# Mutating a nanobody against a Gilliamella apicola tail fiber assembly protein

Target, the tail fiber assembly protein of Gilliamella apicola (possibly one domain of it): MYSIETGGETILQEVGEIPDGFTELKPASEFDSWDGKKWQFDKNKQHQYEVNQALTKKNQFIAEATSQLSYLQDAVDSQIASEQEAQLLIEWKKYRVLINRIDIELAPNIEWPNQPK

Starting nanobody, numbered sequentially along the chain rather than by an antibody scheme: QVQLQESGGGLVQAGSSLRLACAATGSEFIVEVFGWYRQAPGKQRGMVAIITYNGSTVYADSVKGRFTISRDNAKNTVYLQMNSLKPEDTATYYCHAIVVHGGSYYYEDDFYWGQGTQVTVSS

The predicted pose of the binder on its target:
């Protein structure tokens, strides 16, 4: 049995009738929605999943950039930064701005900037 | 929008000094990092020096001891004092700024380039 709300499988111990809110029909994908008779592919469900994945990725990239910038700023402030570390500081700041400007609603068609090396 | 305007370039003899200035103008911004970059004909643009808002500096090895970067935060202006100039210092010098704008978006950085000022050092 499958919940029409979640698509999740439930094992019924014993029932003569299918309970309200359940069907014997298996959804074809996790993005299906019940229309009252059958599972239909729901583009909005897929899009929201893709947006959530993009948001997670965006937040991970911002956190990585912030961590790199913390180390590089400390090196600059302590006056031990090399020329290469100064260039990395500039490149990571640019990268973080570009990531912040990403519109996650454009998922899955997002061109992620390359991280500085 | 922020605009950068360089000044102070020119033609000088080797061993001379020049002082470059770059003023940043616009509404409600802070320049987080100023930089001076230079590009000679046929070369890639390279870092000369950077200075952060709190005054921390980094120099390219080729200019250490001869060039000094400084900034005046009240005037939003960065300077490059260039001493003991060599013919190898001949280039177009570009001001660069990473800015943070005020208002609701305090964590947005922007980057701007000046149009450049020519420094020519003759033998």
């Amino acid at each position: 049995m499958y919940s029409i709300e979640t698509g999740g499988e439930t094992i019924l111990q014993e029932v003569g009738e299918i309970p309200d809110g359940f069907t014997e029909l298996k959804p074809a994908s996790e993005f299906d929605s019940w229309d009252g008779k059958k599972w239909q592919f729901d583009k909005n469900k897929q899009h929201q999943y893709e947006v959530n994945q993009a948001l997670t990725k965006k937040n991970q990239f911002i956190a990585e950039a912030t961590s790199q910038l913390s180390y590089l700023q400390d090196a600059v402030d302590s006056q031990i930064a090399s020329e290469q570390e100064a260039q990395l500081l500039i490149e990571w700041k640019k990268y973080r701005v570009l990531i912040n400007r990403i519109d996650i609603e454009l998922a899955p068609n997002i061109e992620w900037p390359n991280q500085p090396k | 929008q922020v605009q950068l305007q360089e000044s102070g370039g020119g033609l000088v003899q080797a061993g001379s000094s020049l002082r470059l200035a770059c003023a940043a103008t616009g509404s409600e911004f802070i320049v987080e990092v100023f930089g001076w970059y230079r590009q000679a004909p046929g070369k890639q643009r390279g870092m000369v020096a950077i200075i952060t808002y709190n005054g921390s500096t980094v120099y390219a090895d080729s200019v250490k001891g001869r060039f000094t970067i400084s900034r005046d935060n009240a005037k939003n202006t960065v300077y490059l004092q260039m001493n003991s100039l060599k013919p190898e210092d001949t280039a177009t010098y570009y001001c660069h700024a990473i800015v943070v704008h005020g208002g609701s978006y305090y964590y947005e950085d922007d980057f701007y380039w000046g149009q450049g000022t020519q420094v020519t050092v003759s033998s």

Binding was never measured, and every structure and effect described here comes from computational prediction.

## Round 1: Thr52Tyr

Thr52Tyr, in CDR2, is predicted to be severely damaging. The binder's Thr52 only grazes Gln73, Val76 and Asp77 of the target, and with tyrosine there the nanobody can no longer be placed reliably. Threonine's light contact may mean that this spot has little spare room, too little for an aromatic ring. The starting design remains the running best.

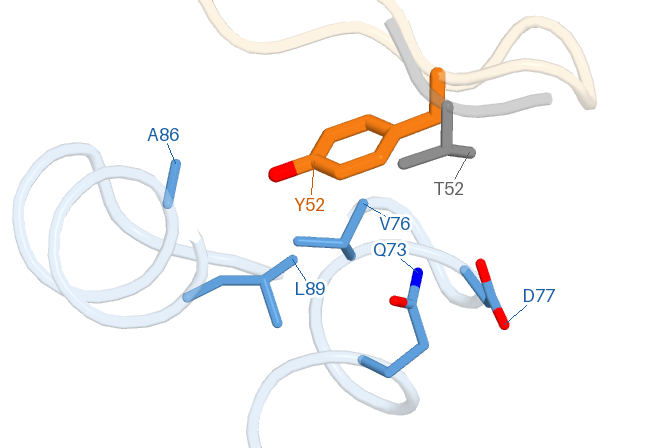
Thr52Tyr beside target Gln73, Val76, Asp77, Ala86 and Leu89, with the old side chain in gray, the new one in orange and target residues in blue. Throughout, dashed lines are the polar contacts of just the one model drawn; only those that persist from model to model count as bonds in the text.

## Round 2: Ile98Val

Ile98Val, in CDR3, is expected to enhance affinity. Isoleucine rests against target Ile90 and Lys93, whereas valine, one carbon smaller, only just reaches them.

The gains lie further along the loop, where the binder's Tyr106 meets target Arg96 and its Tyr107 meets both Arg96 and Asn100. Meanwhile, binder Val33 loses contact with Lys93, and binder Asn54 gives up a hydrogen bond to Asp77. The smaller side chain may let CDR3 settle differently against the target helix, at a net benefit. Val98 is carried forward in the new running best.

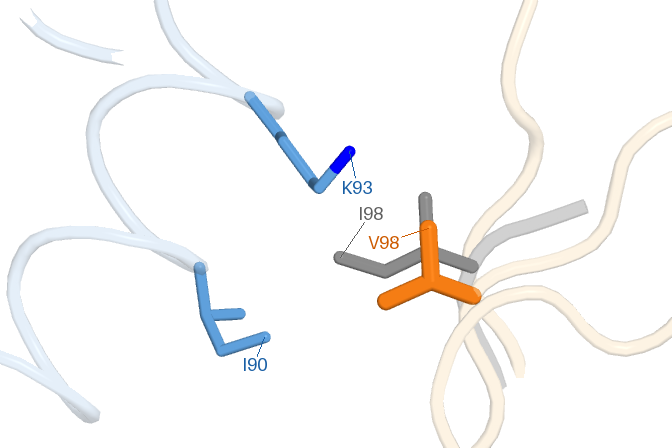
Ile98Val with target Ile90 and Lys93.

## Round 3: Val58Glu

With Val58Glu, in CDR2, the modelled interface deteriorates sharply. Valine lies against target Val76 and Ala86, a small nonpolar patch, and the glutamate variant yields no trustworthy binding arrangement. The longer side chain probably does not fit, and its charge may add to the cost, since target Glu83 and Glu85 are nearby. Val58 stays.

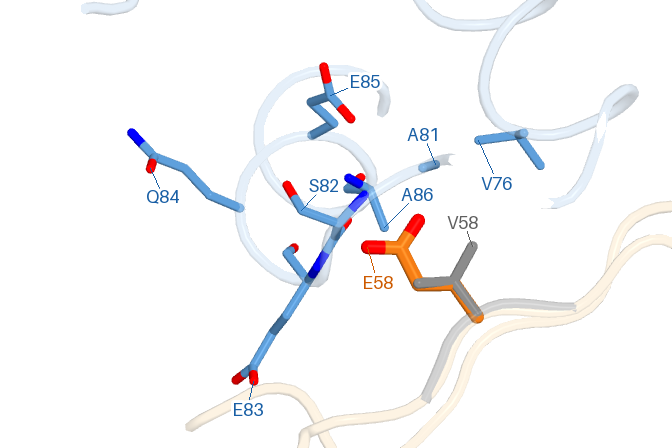
Val58Glu laid onto the earlier design's pose, with target Val76, Ala81, Ser82, Glu83, Gln84, Glu85 and Ala86.

## Round 4: Phe111Leu

Phe111Leu is predicted to be highly damaging. In the running best, this CDR3 ring covers target Lys93, Lys94 and Val97, and with leucine the position of the binder becomes uncertain. Lysines have long hydrocarbon stems, which can form a greasy surface together with a valine. Leucine is also hydrophobic, so the result suggests that the breadth or flatness of the ring matters. Phe111 is retained.

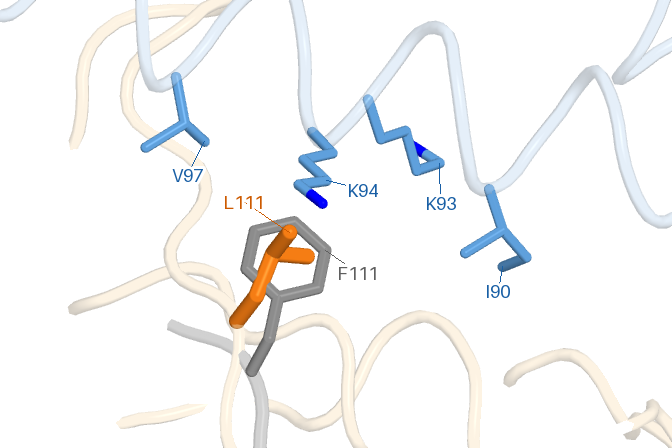
Phe111Leu with target Ile90, Lys93, Lys94 and Val97.

## Round 5: Asp109Glu

The modelled interface improves with Asp109Glu, in CDR3. Although Asp109 paired with target Arg96 in the starting design, in the running best it merely skims Lys93, Val97 and Arg101. Glutamate forms a salt bridge with Lys93 and lies against Val97.

Its extra methylene plausibly supplies both the reach to the lysine and some nonpolar surface for the valine. The binder's neighbouring Glu108 loses a hydrogen bond to target Asn100, but the balance is favorable. The running best now carries Val98 and Glu109.

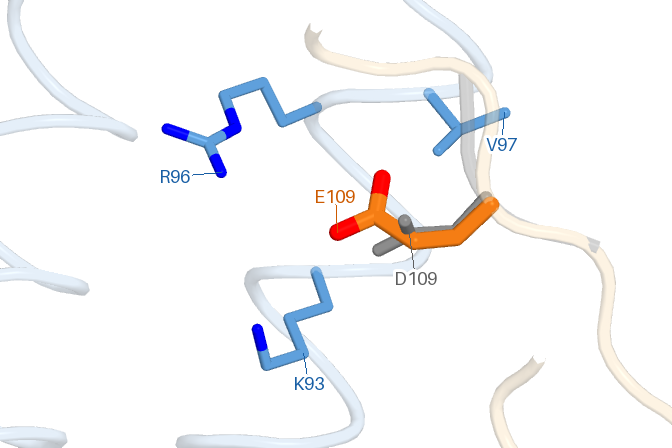
Asp109Glu with target Lys93, Arg96 and Val97.

## Round 6: Glu32Lys

Glu32Lys, in CDR1, is expected to reduce affinity greatly. The binder's Glu32 makes a salt bridge with target Lys93, and after the charge reversal no dependable complex emerges. Losing that ion pair is the likely cause, perhaps made worse by placing two positive charges together. The mutation is dropped.

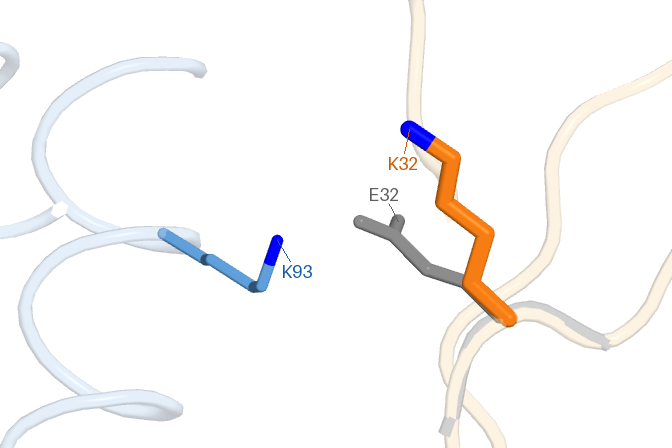
Glu32Lys laid onto the earlier design's pose, with target Lys93.

## Round 7: Gly102Glu

Gly102Glu is predicted to be tolerated, with no real gain or loss. Neither glycine nor glutamate at this CDR3 position keeps up any contact with the target, so the added charge presumably has nothing to act on. The running best keeps Gly102.

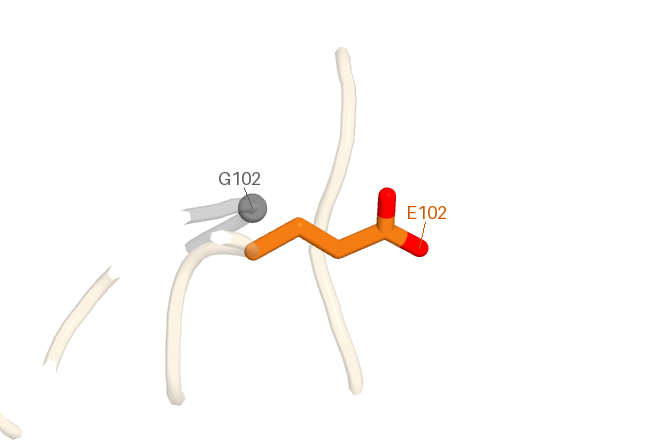
Gly102Glu, with no target residue close enough to be drawn.

## Round 8: Glu32Phe

The modelled interface deteriorates drastically with Glu32Phe. Phenylalanine cannot reproduce the salt bridge from binder Glu32 to target Lys93, and the variant has no well-defined placement. A neutral ring and a positive lysine both fare badly here, which points to the loss of the carboxylate as the shared problem, more than charge repulsion alone. Glu32 remains.

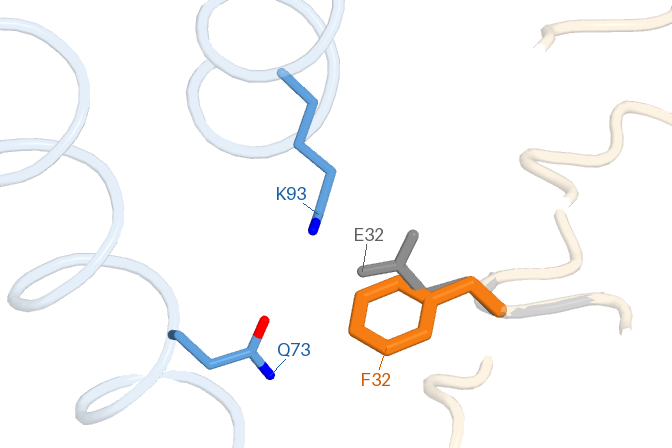
Glu32Phe laid onto the earlier design's pose, with target Gln73 and Lys93.

## Round 9: Tyr107Asp

Tyr107Asp, in CDR3, is expected to leave affinity about the same. In the running best, the tyrosine nestles against target Ile62, Arg96 and Asn100 and hydrogen-bonds to Thr66, while aspartate makes no lasting contact at all.

The contacts do not explain why this loss costs so little. A residue can evidently look well engaged in a model and still be dispensable. With nothing gained, Tyr107 stays.

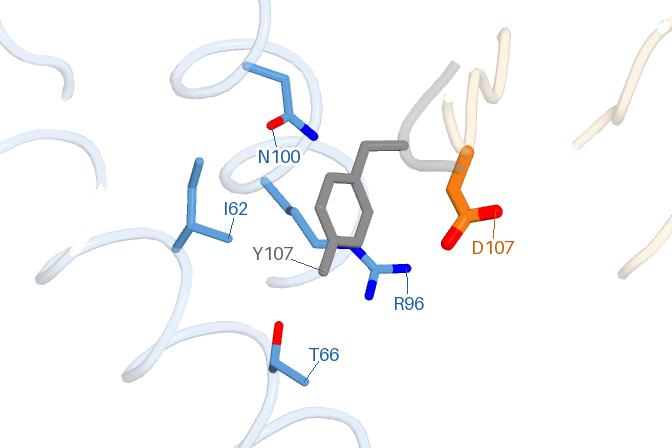
Tyr107Asp with target Ile62, Thr66, Arg96 and Asn100.

## Round 10: Asn54His

Asn54His makes little difference to the modelled interface. This CDR2 asparagine lost its hydrogen bond to target Asp77 in round 2 and now only brushes that residue. Histidine has no persistent partner on the target, so little seems to be given up and nothing added. The running best is unchanged.

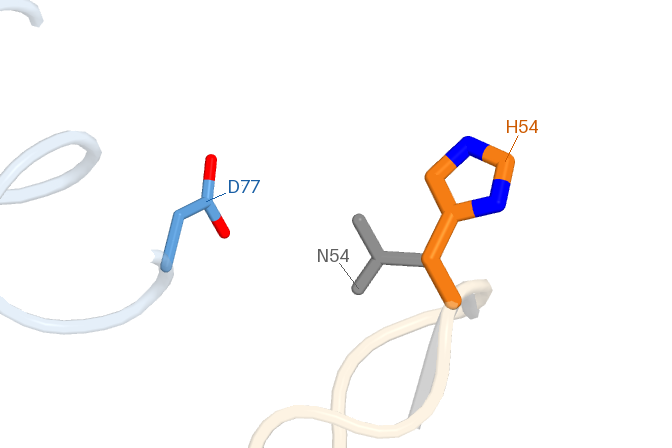
Asn54His with target Asp77.

## Round 11: Glu109Phe

Glu109Phe is expected to reduce affinity. The ring still lies against target Lys93 and Val97, but it cannot form glutamate's salt bridge to the lysine.

Other contacts shift too. Binder Val98 gains contact with target Ile90, and binder Glu108 pairs with Arg101. However, binder Tyr107 leaves Ile62 and Asn100, and binder Phe111 leaves Val97. Taken with round 5, this suggests that position 109 is best served by a negative charge with enough reach, since aspartate has only the charge and phenylalanine only the size. Glu109 is kept.

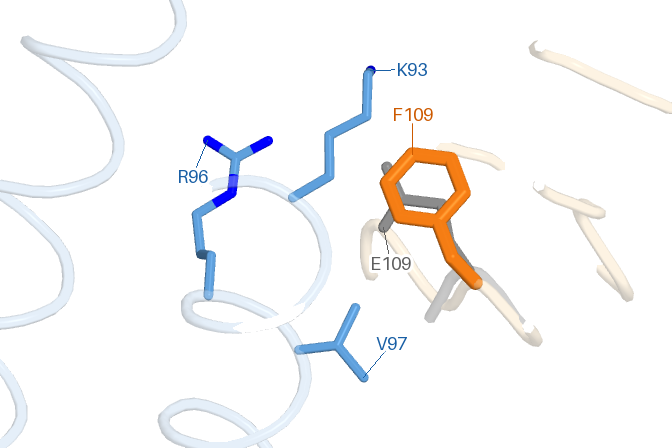
Glu109Phe with target Lys93, Arg96 and Val97.

## Round 12: Tyr59Pro

Tyr59Pro, in CDR2, is predicted to be tolerated but brings no benefit. Tyrosine and proline alike make only glancing contact with target Glu83, so this side chain appears to contribute little, despite following the sensitive Val58 in the binder. Proline can disturb a strand, and a neutral result at the interface says little about the nanobody's own stability. Tyr59 stays.

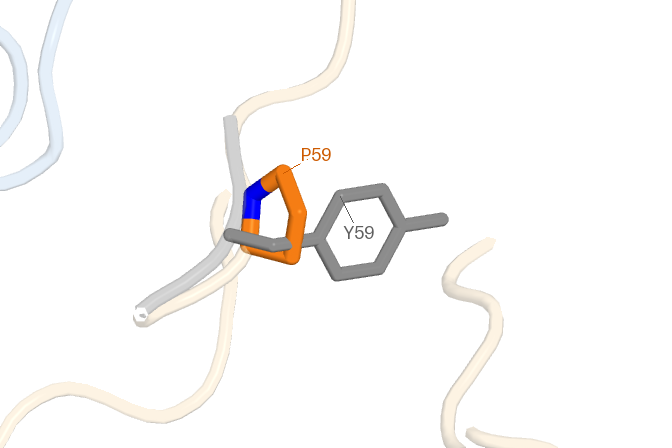
Tyr59Pro, with no target residue near enough to be drawn.

## Round 13: Val58Leu

Val58Leu is predicted to be very damaging. In the running best, the binder's valine sits among target Val76, Ala81 and Ala86, and the leucine variant cannot be positioned with any certainty.

Leucine is nonpolar and only one carbon larger, so the charge introduced in round 3 is not needed to disrupt this site. Both replacements extend further than valine and lack its branch next to the backbone, which suggests a tight requirement for size and shape. Val58 is again retained.

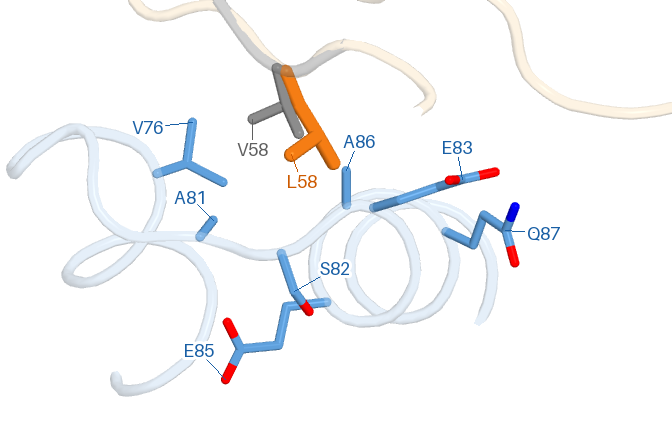
Val58Leu laid onto the earlier design's pose, with target Val76, Ala81, Ser82, Glu83, Glu85, Ala86 and Gln87.

## Round 14: Tyr107Phe

The modelled interface holds steady with Tyr107Phe. The ring keeps its contacts with target Ile62, Arg96 and Asn100, and only the hydrogen bond to Thr66 goes with the hydroxyl. That bond seems to be worth little, in keeping with the tolerance for aspartate in round 9. The running best keeps its tyrosine.

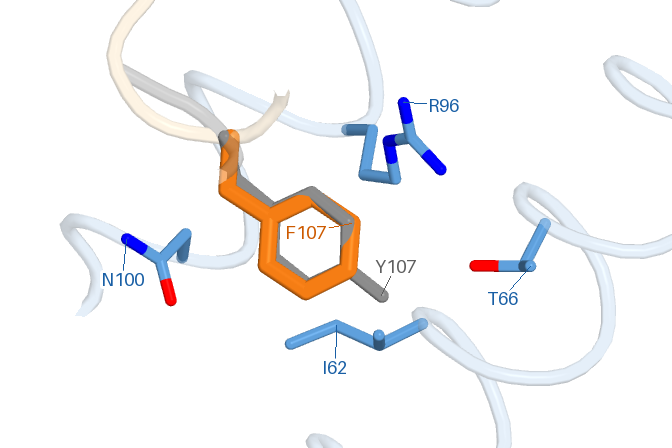
Tyr107Phe with target Ile62, Thr66, Arg96 and Asn100.

## Round 15: Tyr106Glu

Tyr106Glu, in CDR3, is expected to have little effect on affinity. In the running best, Tyr106 is only at the fringe of target Arg96 and Asn100. Glutamate could in principle pair with the arginine, but it forms no stable contact, so having an opposite charge nearby is apparently not enough. The mutation is not adopted.

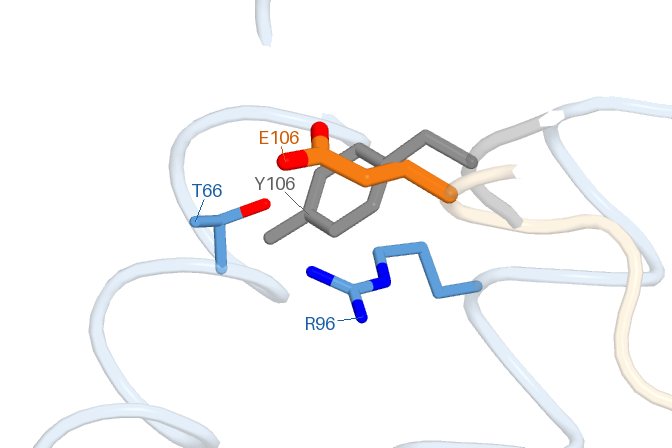
Tyr106Glu with target Thr66 and Arg96.

## Round 16: Tyr106Phe

Tyr106Phe is predicted to be tolerated, without an advantage. Where tyrosine lightly meets target Arg96 and Asn100, phenylalanine lightly meets Arg96 alone. With tyrosine, glutamate and phenylalanine performing alike, this binder position appears peripheral. The running best stands.

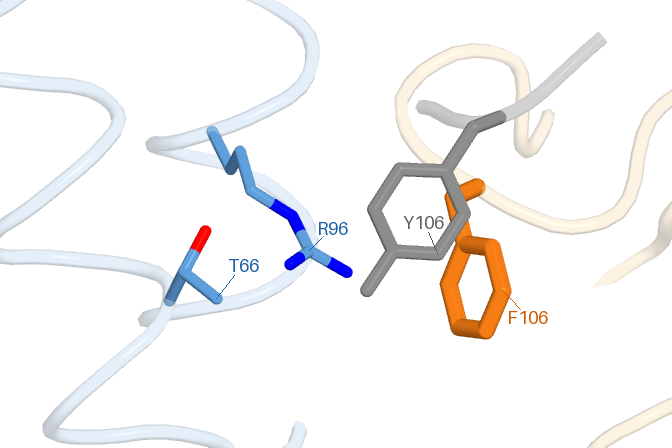
Tyr106Phe with target Thr66 and Arg96.

## The final design

The best design overall is the one from round 5, which combines Ile98Val and Asp109Glu. It is predicted to be far better than the starting nanobody, although confidence in its modelled interface is only moderate.

Final sequence: QVQLQESGGGLVQAGSSLRLACAATGSEFIVEVFGWYRQAPGKQRGMVAIITYNGSTVYADSVKGRFTISRDNAKNTVYLQMNSLKPEDTATYYCHAVVVHGGSYYYEEDFYWGQGTQVTVSS

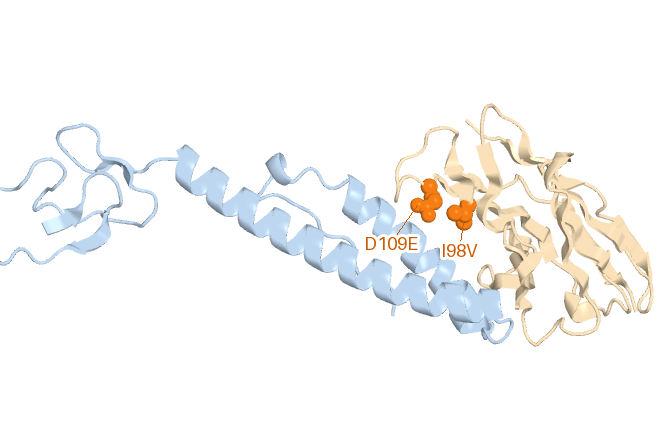
The whole final complex, with the target in pale blue, the binder in pale orange and the side chains that differ from the start as orange spheres.

## What this target wants from a binder

The predictions favor two acidic partners for target Lys93, supplied by glutamates at binder positions 32 and 109. Lysine or phenylalanine at 32 is best avoided, and at 109 glutamate does better than either the shorter aspartate or an uncharged ring. The binder's Asp110 adds a salt bridge to target Arg101, though its importance is untested.

Two nonpolar contacts also appear to carry the interface. The target surface formed by Lys93, Lys94 and Val97 favors the aromatic Phe111 over leucine. The patch of Val76, Ala81 and Ala86 favors the compact Val58 over longer side chains, whether charged or hydrophobic. Added bulk is also disfavored elsewhere, with threonine preferred to tyrosine at binder position 52 and valine to isoleucine at 98.

Binder Val33, Met47, Ile50, Ser56, Ala60 and Asp61 also touch the target in the final model, but none was varied. Positions 54, 59, 102, 106 and 107 accept the substitutions tried without gaining from them. The predictions therefore favor preserving the acids at 32 and 109, the ring at 111 and the small side chains at 52, 58 and 98.